# Substitutions in a minibinder against a bacterial hemerythrin-like protein

The target is a bacterial hemerythrin-like domain-containing protein.

Target sequence: MSDYTIPRPVSGDVVELILDDHRLFEALMRDLRDSSADRAAARSAFASVLIAHGEAEEEKVYPRLRRKDAIDAHEAEHGEEEHAEINQALLDLLECAGTDTQKFDDAVEAMNEVLQHHLTEEELTILNPAREDVSEQDRRDLGAAFLEVRGRHLDEGVTVDTVRALVEEAREDGLLDDEG

Starting binder sequence: RRRKRKRKRYKRKLKRLKYRLEYLEKKMQKYRKKPNNGGRKKLKRAEKLYKYYKKLYEYYKNKLKAQ

Structure prediction before any mutation:
Amino acid sequence: MSDYTIPRPVSGDVVELILDDHRLFEALMRDLRDSSADRAAARSAFASVLIAHGEAEEEKVYPRLRRKDAIDAHEAEHGEEEHAEINQALLDLLECAGTDTQKFDDAVEAMNEVLQHHLTEEELTILNPAREDVSEQDRRDLGAAFLEVRGRHLDEGVTVDTVRALVEEAREDGLLDDEG
Amino acid sequence: RRRKRKRKRYKRKLKRLKYRLEYLEKKMQKYRKKPNNGGRKKLKRAEKLYKYYKKLYEYYKNKLKAQ
């Protein structure tokens, strides 16, 4: 059995912490595309860290960066829209019964597309302003807040029902299209 | 059903990107009138974002056409 231990740093600059998670997402995505990997285990780890990361950003990072005038409401709302798209793709991935099917491969490709666009946009619209406009000390304080929430969600864990609830909430909020 | 869902998604993305491009055009005009370091920095950031969103707009436009 593959061991996908999710890192739990104790401190850091929030920008670097988020970038580290971005590299982790990319590593897990490579295993999800690799038929020789334990893809069921990779999917579980990916879901856990992806949800914990996104919730911590929405609860702590985006609101604080808005307060610091590093980003505006449009950037924060866009980040939330991207998380909703990611959560929908994640739900589709989690609902695949097996990992050795075309359905699973299609779901992985759909996830990779939304993930790549989100990582790029976040670096441009959130992380660059944070690095340029927010002091190093404030970024470290925000890092601590990010890690607290991230850790809480990792401890609680994630299930398909957890993600389904997030997707339904996003749909009610107008962030996702209705199912046809 | 999957194709229909993808078309809706691409159309939503294009609509949102058009709004963001228009918003960035207004921001860039505003920042061009501010010669200080703060305004110049925000202008460069907005220009970089505009270029990126323009490329992304063309990407989804082409995906929609390739139906």
């Amino acid at each position: 059995m593959s061991d996908y231990t999710i890192p739990r740093p104790v401190s850091g600059d929030v920008v670097e912490l988020i970038l580290d998670d971005h590299r982790l997402f990319e590593a897990l995505m490579r295993d999800l595309r690799d038929s020789s990997a334990d893809r069921a285990a990779a999917r579980s780890a990916f879901a856990s860290v992806l949800i914990a990361h996104g919730e911590a950003e929405e609860e702590k990072v985006y609101p604080r960066l808005r307060r610091k005038d590093a980003i505006d409401a449009h950037e924060a709302e866009h980040g939330e829209e991207e998380h909703a798209e990611i959560n929908q793709a994640l739900l589709d991935l989690l609902e695949c019964a097996g990992t050795d099917t075309q359905k699973f491969d299609d779901a992985v490709e759909a996830m990779n597309e939304v993930l790549q666009h989100h990582l790029t946009e976040e670096e441009l619209t959130i992380l660059n302003p944070a690095r340029e406009d927010v002091s190093e000390q404030d970024r470290r304080d925000l890092g601590a807040a990010f890690l607290e929430v991230r850790g809480r969600h990792l401890d609680e864990g994630v299930t398909v029902d957890t993600v389904r609830a997030l997707v339904e909430e996003a749909r009610e909020d107008g962030l996702l299209d209705d199912e046809g | 059903r999957r194709r229909k869902r993808k078309r809706k998604r691409y159309k939503r993305k294009l609509k949102r990107l058009k709004y963001r491009l228009e918003y960035l055009e207004k921001k860039m005009q505003k920042y061009r009138k501010k010669p200080n370091n703060g305004g110049r920095k925000k202008l460069k950031r907005a220009e970089k974002l505009y270029k990126y969103y323009k490329k992304l707009y063309e990407y989804y436009k082409n995906k929609l056409k390739a139906q």

All structures and binding effects here are computed rather than measured, and may be mistaken.

## The middle of the two binder helices

The first candidate carries Arg16Lys/Arg20Glu in helix 1 and is predicted to bind better than the starting design. The starting design has no reliable placement on the target, so there are no earlier contacts to compare. Lys16 now forms a salt bridge with target Glu85, and Glu20 hydrogen-bonds to target His74 and His78. A carboxylate can accept hydrogen bonds from histidine, so it plausibly suits this spot, although the two substitutions are not tested separately. The candidate becomes the parent, the best design so far, on which further substitutions are made.

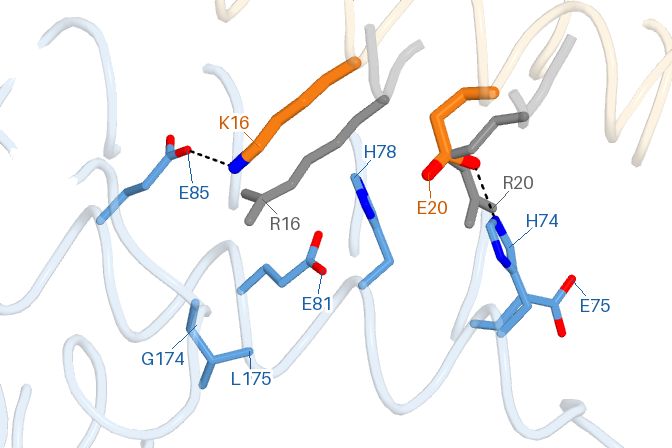
Arg16Lys/Arg20Glu near target His74, His78 and Glu85, with old side chains in gray, new ones in orange and target residues in blue. The close-ups each come from a single predicted structure, whose polar contacts are dashed; only those that persist from model to model count as bonds in the text.

With Tyr52Trp in helix 2, the modelled interface improves greatly. Tyr52 hydrogen-bonds to target His117 and rests against His117, Thr120 and Leu124. Tryptophan gives up the hydrogen bond but covers the same residues and extends to Glu121, which suggests that a broad ring surface is worth more here than a hydroxyl. Elsewhere, binder Lys16 gains a salt bridge with target Asp177, while Lys13 loses its link to Glu85. Trp52 is carried forward.

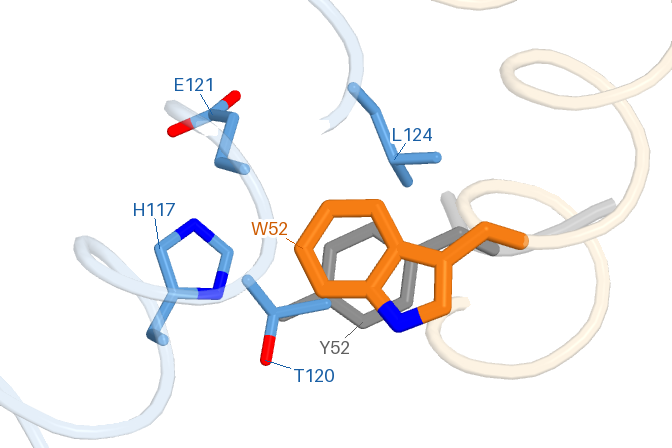
Tyr52Trp beside target His117, Thr120, Glu121 and Leu124.

Lys48Phe/Tyr53Ile, on either side of that tryptophan, is much less likely to bind, by the model. In the parent, Lys48 lies against target Leu124, and Tyr53 both contacts and hydrogen-bonds to target Glu121. The candidate cannot be placed with confidence. Isoleucine has no group to donate that hydrogen bond, and phenylalanine replaces a flexible, charged chain with a rigid ring. Either could be responsible, and neither is kept.

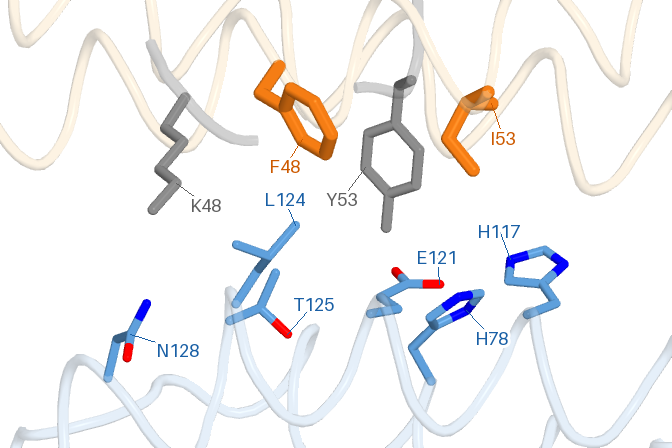
Lys48Phe/Tyr53Ile with nearby target residues, including Glu121, Leu124 and Thr125.

## Positions facing target Glu113 and His74

Lys13Met, in helix 1, is predicted to bind far worse and is dropped. Lys13 only grazes target Glu113 in the parent, yet with methionine the model finds no dependable binding mode. So faint a contact does not explain the result. Methionine is similar in length but uncharged, so attraction to the surrounding acidic surface may matter even without a steady salt bridge.

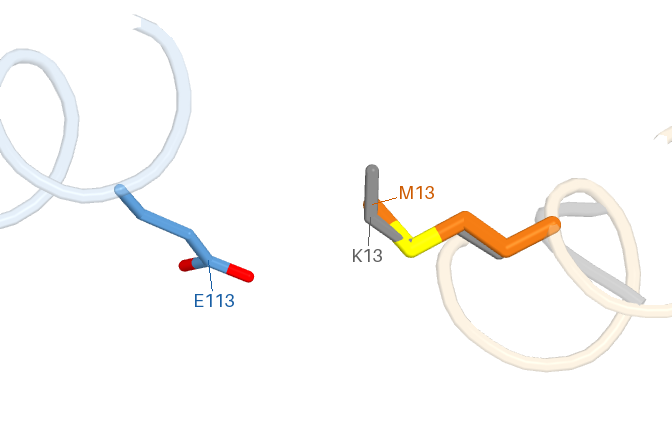
Lys13Met near target Glu113, with the variant superimposed on the parent's pose.

The modelled interface deteriorates sharply with Arg9Gln/Leu56Phe. Arg9 in helix 1 forms a salt bridge with target Glu113, which neutral glutamine merely brushes. In helix 2, Leu56 lightly touches target His117, whereas phenylalanine makes no lasting contact. A new hydrogen bond from binder Tyr23 to target Glu75 does not compensate. The lost charge pair is a likely cause, though the added bulk at position 56 may contribute. The parent is retained.

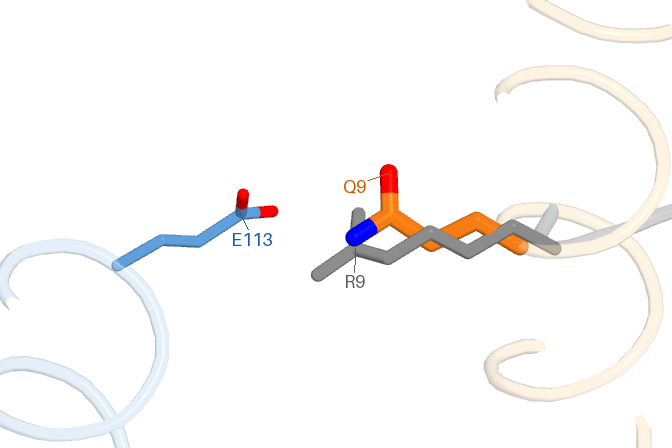
Arg9Gln beside target Glu113.

The next candidate, Tyr23Asp in helix 1, is predicted to bind worse and is set aside. Tyr23 hydrogen-bonds to target Asp72 and leans on His74. Aspartate holds neither contact, probably because it is short and repelled by Asp72. The binder shifts, and its Tyr19 also leaves His74. Its salt bridges rearrange: Arg12 and Lys13 pair with target Glu85, while Lys16 exchanges Glu85 and Asp177 for Glu81. These new pairs apparently cannot make up for what is lost.

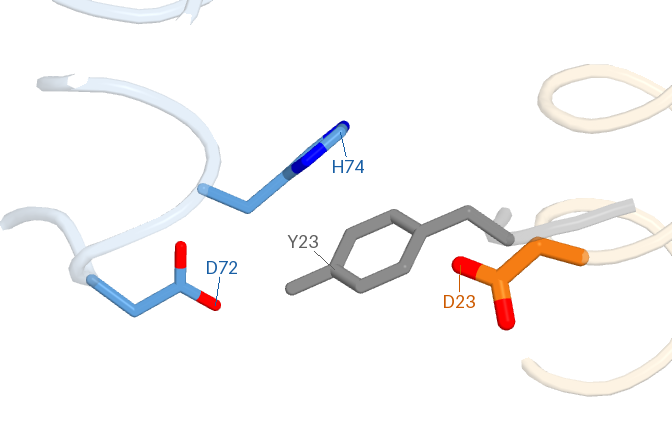
Tyr23Asp beside target Asp72 and His74.

Lys42Leu/Tyr60Trp, toward opposite ends of helix 2, makes binding much less likely in the model and is not adopted. Both original residues are marginal in the parent, with Lys42 skimming target Asp69 and Asp133 and Tyr60 skimming Glu113. Even so, the candidate has no well-defined position on the target. The contacts do not account for this, although removing a positive charge near aspartates and enlarging a ring are both possible costs.

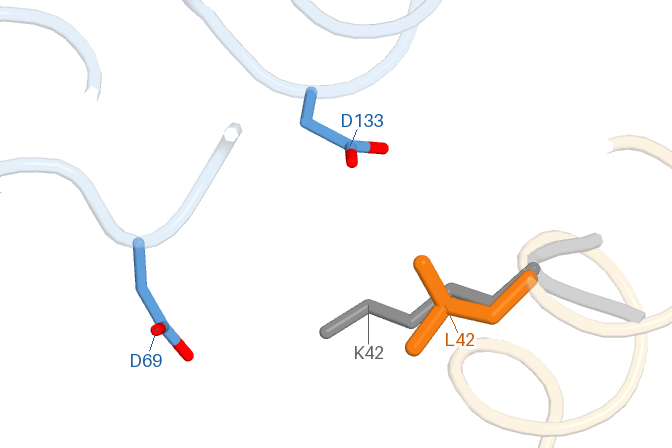
Lys42Leu near target Asp69 and Asp133, with the variant overlaid on the parent's pose.

Tyr60His alone leaves predicted binding about the same. The smaller ring loses the tyrosine's faint contact with target Glu113, and binder Glu20 loses its hydrogen bond to target His78. Neither appears essential in this parent. Tolerance of histidine does not show whether the larger tryptophan would also be tolerated. With no clear gain, Tyr60 stays.

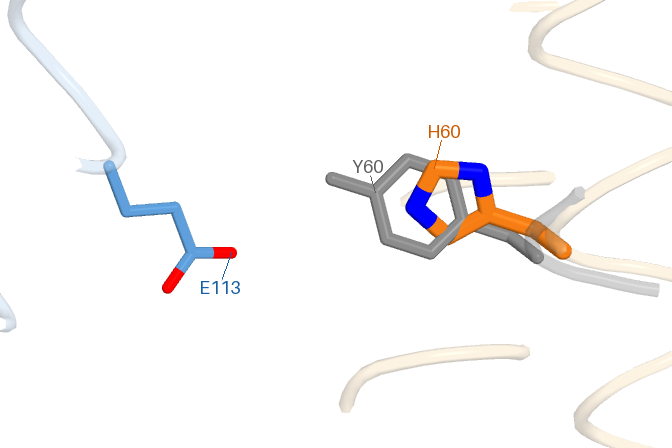
Tyr60His near target Glu113.

For Lys13Arg/Tyr23Leu, the modelled interface deteriorates. Arginine preserves the charge at position 13 and grazes target Val114 instead of Glu113. Leucine still lies against target His74 but cannot hydrogen-bond to Asp72. The binder also loses the Lys16 salt bridge to Asp177 and the Glu20 hydrogen bond to His78. Together with Tyr23Asp, this suggests that position 23 benefits from both ring and hydroxyl, though Arg13 may share the cost. The parent is unchanged.

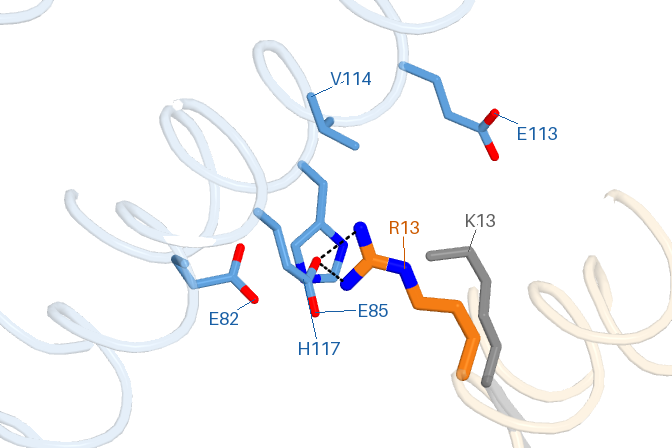
Lys13Arg near target Glu82, Glu85, Glu113 and Val114.

A candidate with Arg9Asp/Leu56Val is predicted to bind far worse and is discarded. The parent's salt bridge from Arg9 to target Glu113 and the light touch of Leu56 on His117 give way to an uncertain placement of the whole binder. Aspartate would put like charges together at Glu113, consistent with a preference for a positive residue at position 9. However, position 56 again changes at the same time, and valine is a poorer helix former than leucine.

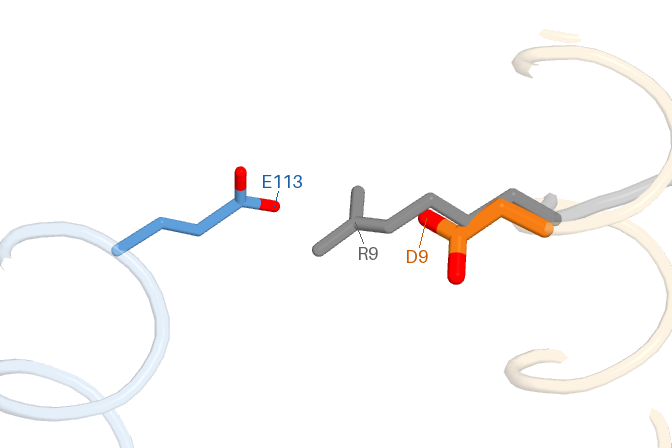
Arg9Asp near target Glu113, with the variant superimposed on the parent's pose.

Tyr23Phe/Lys27Pro is far less likely to bind, according to the model, and is also left behind. In the parent, Tyr23 contacts target Asp72 and His74, and Lys27 forms salt bridges with Asp72 and Glu75. The candidate yields no trustworthy complex. Phenylalanine lacks the hydroxyl that reaches Asp72, while proline removes the charge and cannot donate the backbone hydrogen bond that a helix needs. Lost polar contacts and a distorted helix 1 are both plausible causes.

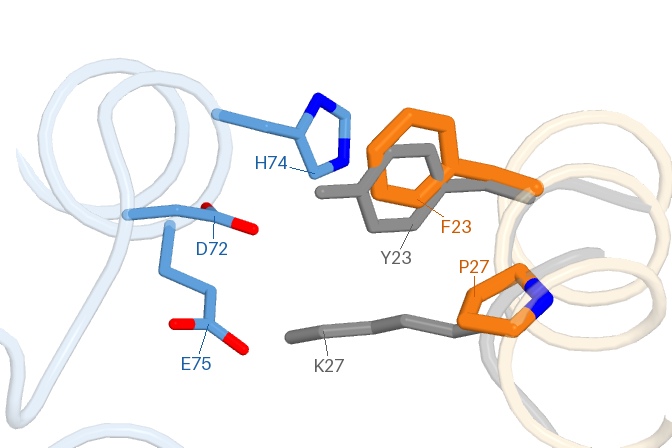
Tyr23Phe/Lys27Pro near target Asp72, His74 and Glu75, with the variant overlaid on the parent's pose.

## The start of helix 2, opposite target Glu132 and Asp133

With Glu20Asn/Arg45Phe, the modelled interface deteriorates markedly, so the parent stands. Glu20 in helix 1 hydrogen-bonds to target His74 and His78. Arg45 lies along target Asn128, Pro129 and Glu132 and forms salt bridges with Glu132 and Asp133. After the substitutions, the model cannot settle on a placement. Asparagine is shorter and neutral, and phenylalanine offers surface contact without charge, so both sites may be weakened.

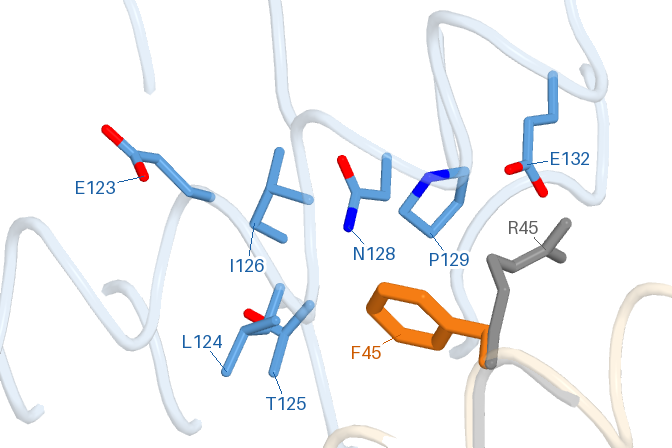
Arg45Phe near target Asn128, Pro129 and Glu132, with the variant superimposed on the parent's pose.

Lys41Arg/Arg45Leu is predicted to bind much worse and is not retained. Lys41 rests against target Glu132, hydrogen-bonds to its backbone and pairs with Asp133, close to the contacts made by Arg45. This candidate, too, lacks a reliable binding mode. Arg41 conserves charge whereas Leu45 removes it, making position 45 the likelier cause. Both hydrophobic replacements of Arg45 fit that reading, but neither is tested alone.

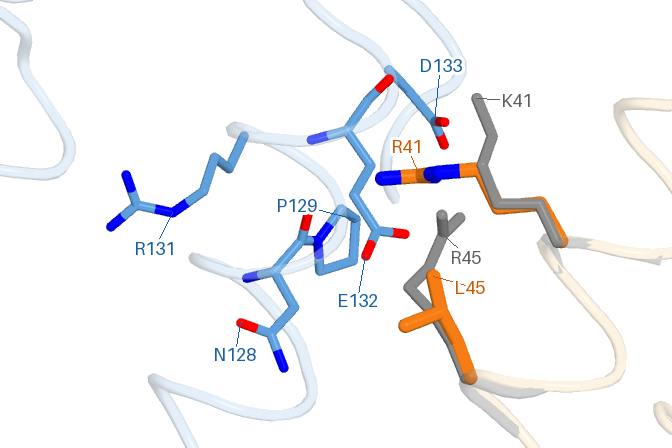
Lys41Arg/Arg45Leu near target Pro129, Glu132 and Asp133, with the variant overlaid on the parent's pose.

Lys41His/Leu56Thr is more likely to bind, by the model. His41 gives up the lysine's contacts with target Glu132 and replaces its salt bridge to Asp133 with a hydrogen bond. Thr56 only brushes target His117, as leucine does. These local changes do not explain the gain. Across the binder, Lys13 acquires salt bridges with target Glu82 and Glu85, and Glu20 settles against His74, while Lys16 loses Asp177. Helix 1 may therefore be better seated, though neither substitution can be credited individually. This candidate becomes the parent.

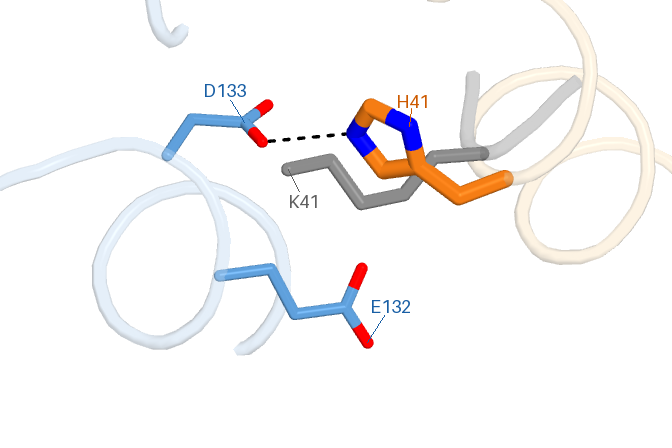
Lys41His beside target Glu132 and Asp133.

## The N-terminal stretch and the inner face of helix 2

Arg2Lys/Tyr53Ser is predicted to bind far worse than the new parent and is rejected. Arg2 forms a salt bridge with target Asp106, and Tyr53 lies against and hydrogen-bonds to Glu121. The candidate's position on the target is unresolved. Lysine keeps the charge, whereas serine retains a hydroxyl but loses the ring and its reach. As with Tyr53Ile, the result points to a need for tyrosine's size and polarity together, without isolating that position.

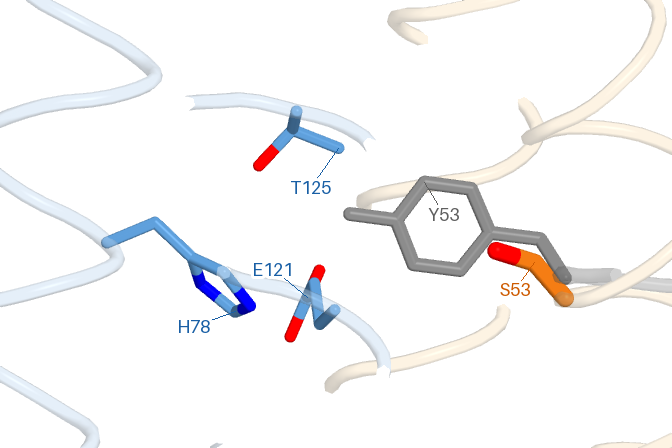
Arg2Lys/Tyr53Ser, shown at position 53 with target His78, Glu121 and Thr125.

The modelled interface deteriorates substantially with Tyr10Trp/Gly38Arg. Tyr10 in helix 1 scarcely reaches target Glu113, whereas tryptophan hydrogen-bonds to it. Binder Tyr60, which lies against Glu113 in this parent, loses that contact. Position 38, in the loop between the helices, makes no persistent target contact as either residue. The contacts leave so large a decline unexplained, although the loop may need glycine's backbone freedom. Both substitutions are dropped.

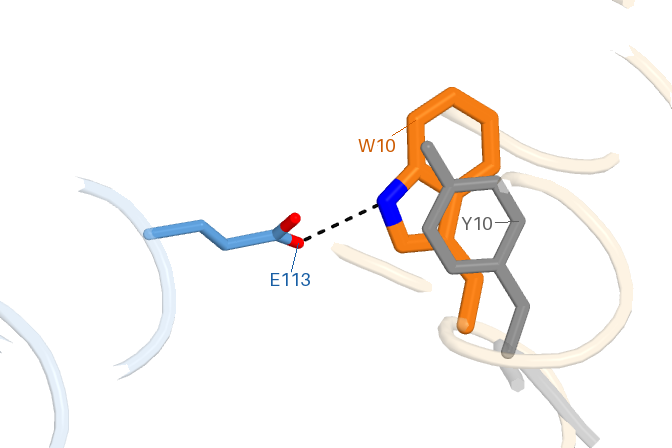
Tyr10Trp beside target Glu113.

Arg12Lys/Leu49Glu is much less likely to bind in the model, and the parent is kept. Arg12 in helix 1 lies against target Asp177 and forms a salt bridge with it, while Leu49 in helix 2 sits on target Leu124 and Thr125. No convincing complex emerges for the candidate. Lysine could preserve the charge pair, but glutamate would press a carboxylate onto a largely nonpolar patch of an already acidic target.

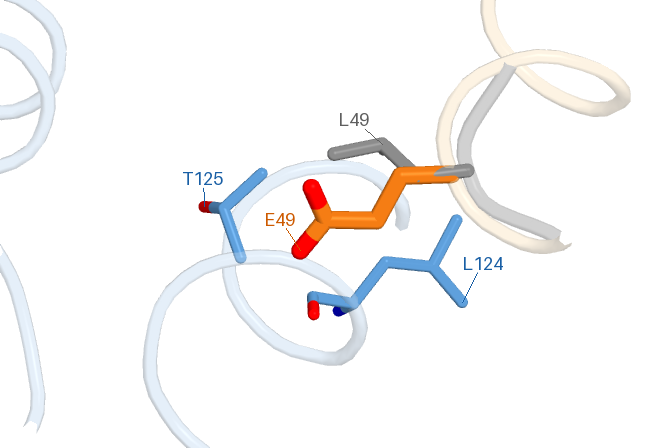
Leu49Glu near target Leu124 and Thr125, with the variant superimposed on the parent's pose.

With Arg12Lys alone, predicted binding is essentially unchanged. Lysine reproduces both the close contact and the salt bridge with target Asp177, although binder Lys13 loses its link to Glu82. Either basic residue therefore appears to serve at position 12, which implicates Leu49Glu in the preceding decline. The parent keeps Arg12.

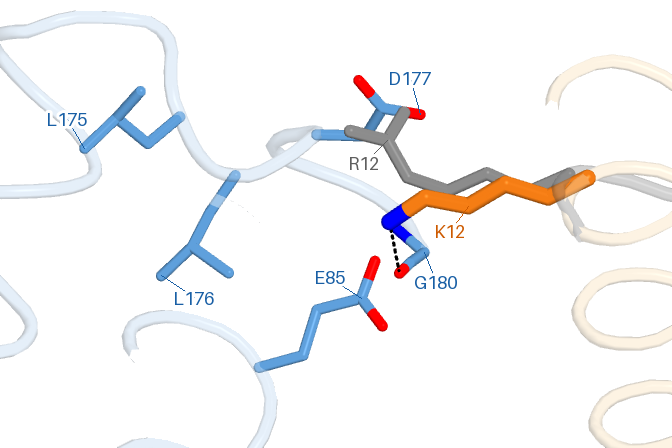
Arg12Lys near target Glu85, Leu176 and Asp177.

## The interface as a whole

The best design overall carries Arg16Lys/Arg20Glu/Lys41His/Tyr52Trp/Leu56Thr. It is predicted to bind far better than the starting design, and its interface is modelled with confidence.

Final binder sequence: RRRKRKRKRYKRKLKKLKYELEYLEKKMQKYRKKPNNGGRHKLKRAEKLYKWYKKTYEYYKNKLKAQ

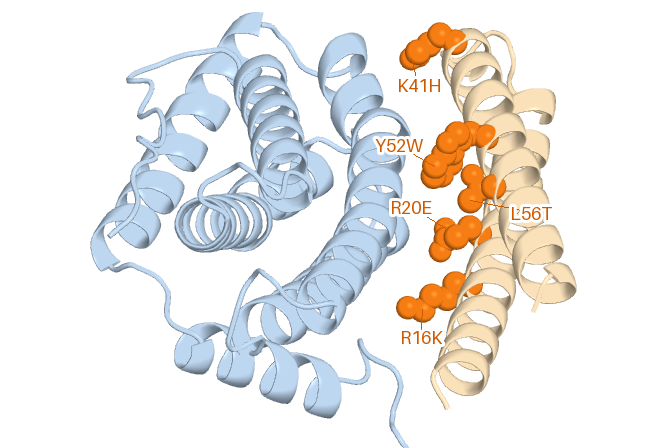
The whole final complex, with the target in pale blue, the binder in pale orange and side chains that differ from the start as orange spheres.

The predictions favor a helix 1 that presents long, positive side chains to the target's acidic residues. Binder Arg2 meets Asp106, Lys8 meets Glu179, Arg9 meets Glu113, and arginine or lysine at position 12 meets Asp177. Lys13 and Lys16 serve the Glu82 and Glu85 patch, and Lys27 serves Asp72 and Glu75. The target's histidines take different partners: Glu20 hydrogen-bonds to His74 and His78, while Tyr19 and Tyr23 lie against His74, with the Tyr23 hydroxyl reaching Asp72.

On helix 2, the model favors a large aromatic at position 52, where tryptophan covers target His117, Thr120, Glu121 and Leu124 and gives the clearest gain from a single substitution. Beside it, nonpolar Leu49 and the chain of Lys48 cover the Leu124 patch, and Tyr53 supplies a ring and hydroxyl for Glu121. Arg45 provides both reach and charge for target Glu132 and Asp133, with His41 as a further hydrogen-bonding partner for Asp133. Tyr60 contacts Glu113, although histidine is tolerated there in an earlier parent.

The clearest changes to avoid, by these predictions, are uncharged methionine at position 13, aspartate at position 23 and glutamate at position 49. Paired substitutions also argue, less directly, against removing the charge of Arg9 or Arg45, replacing Tyr53 with a smaller residue, or putting proline into helix 1.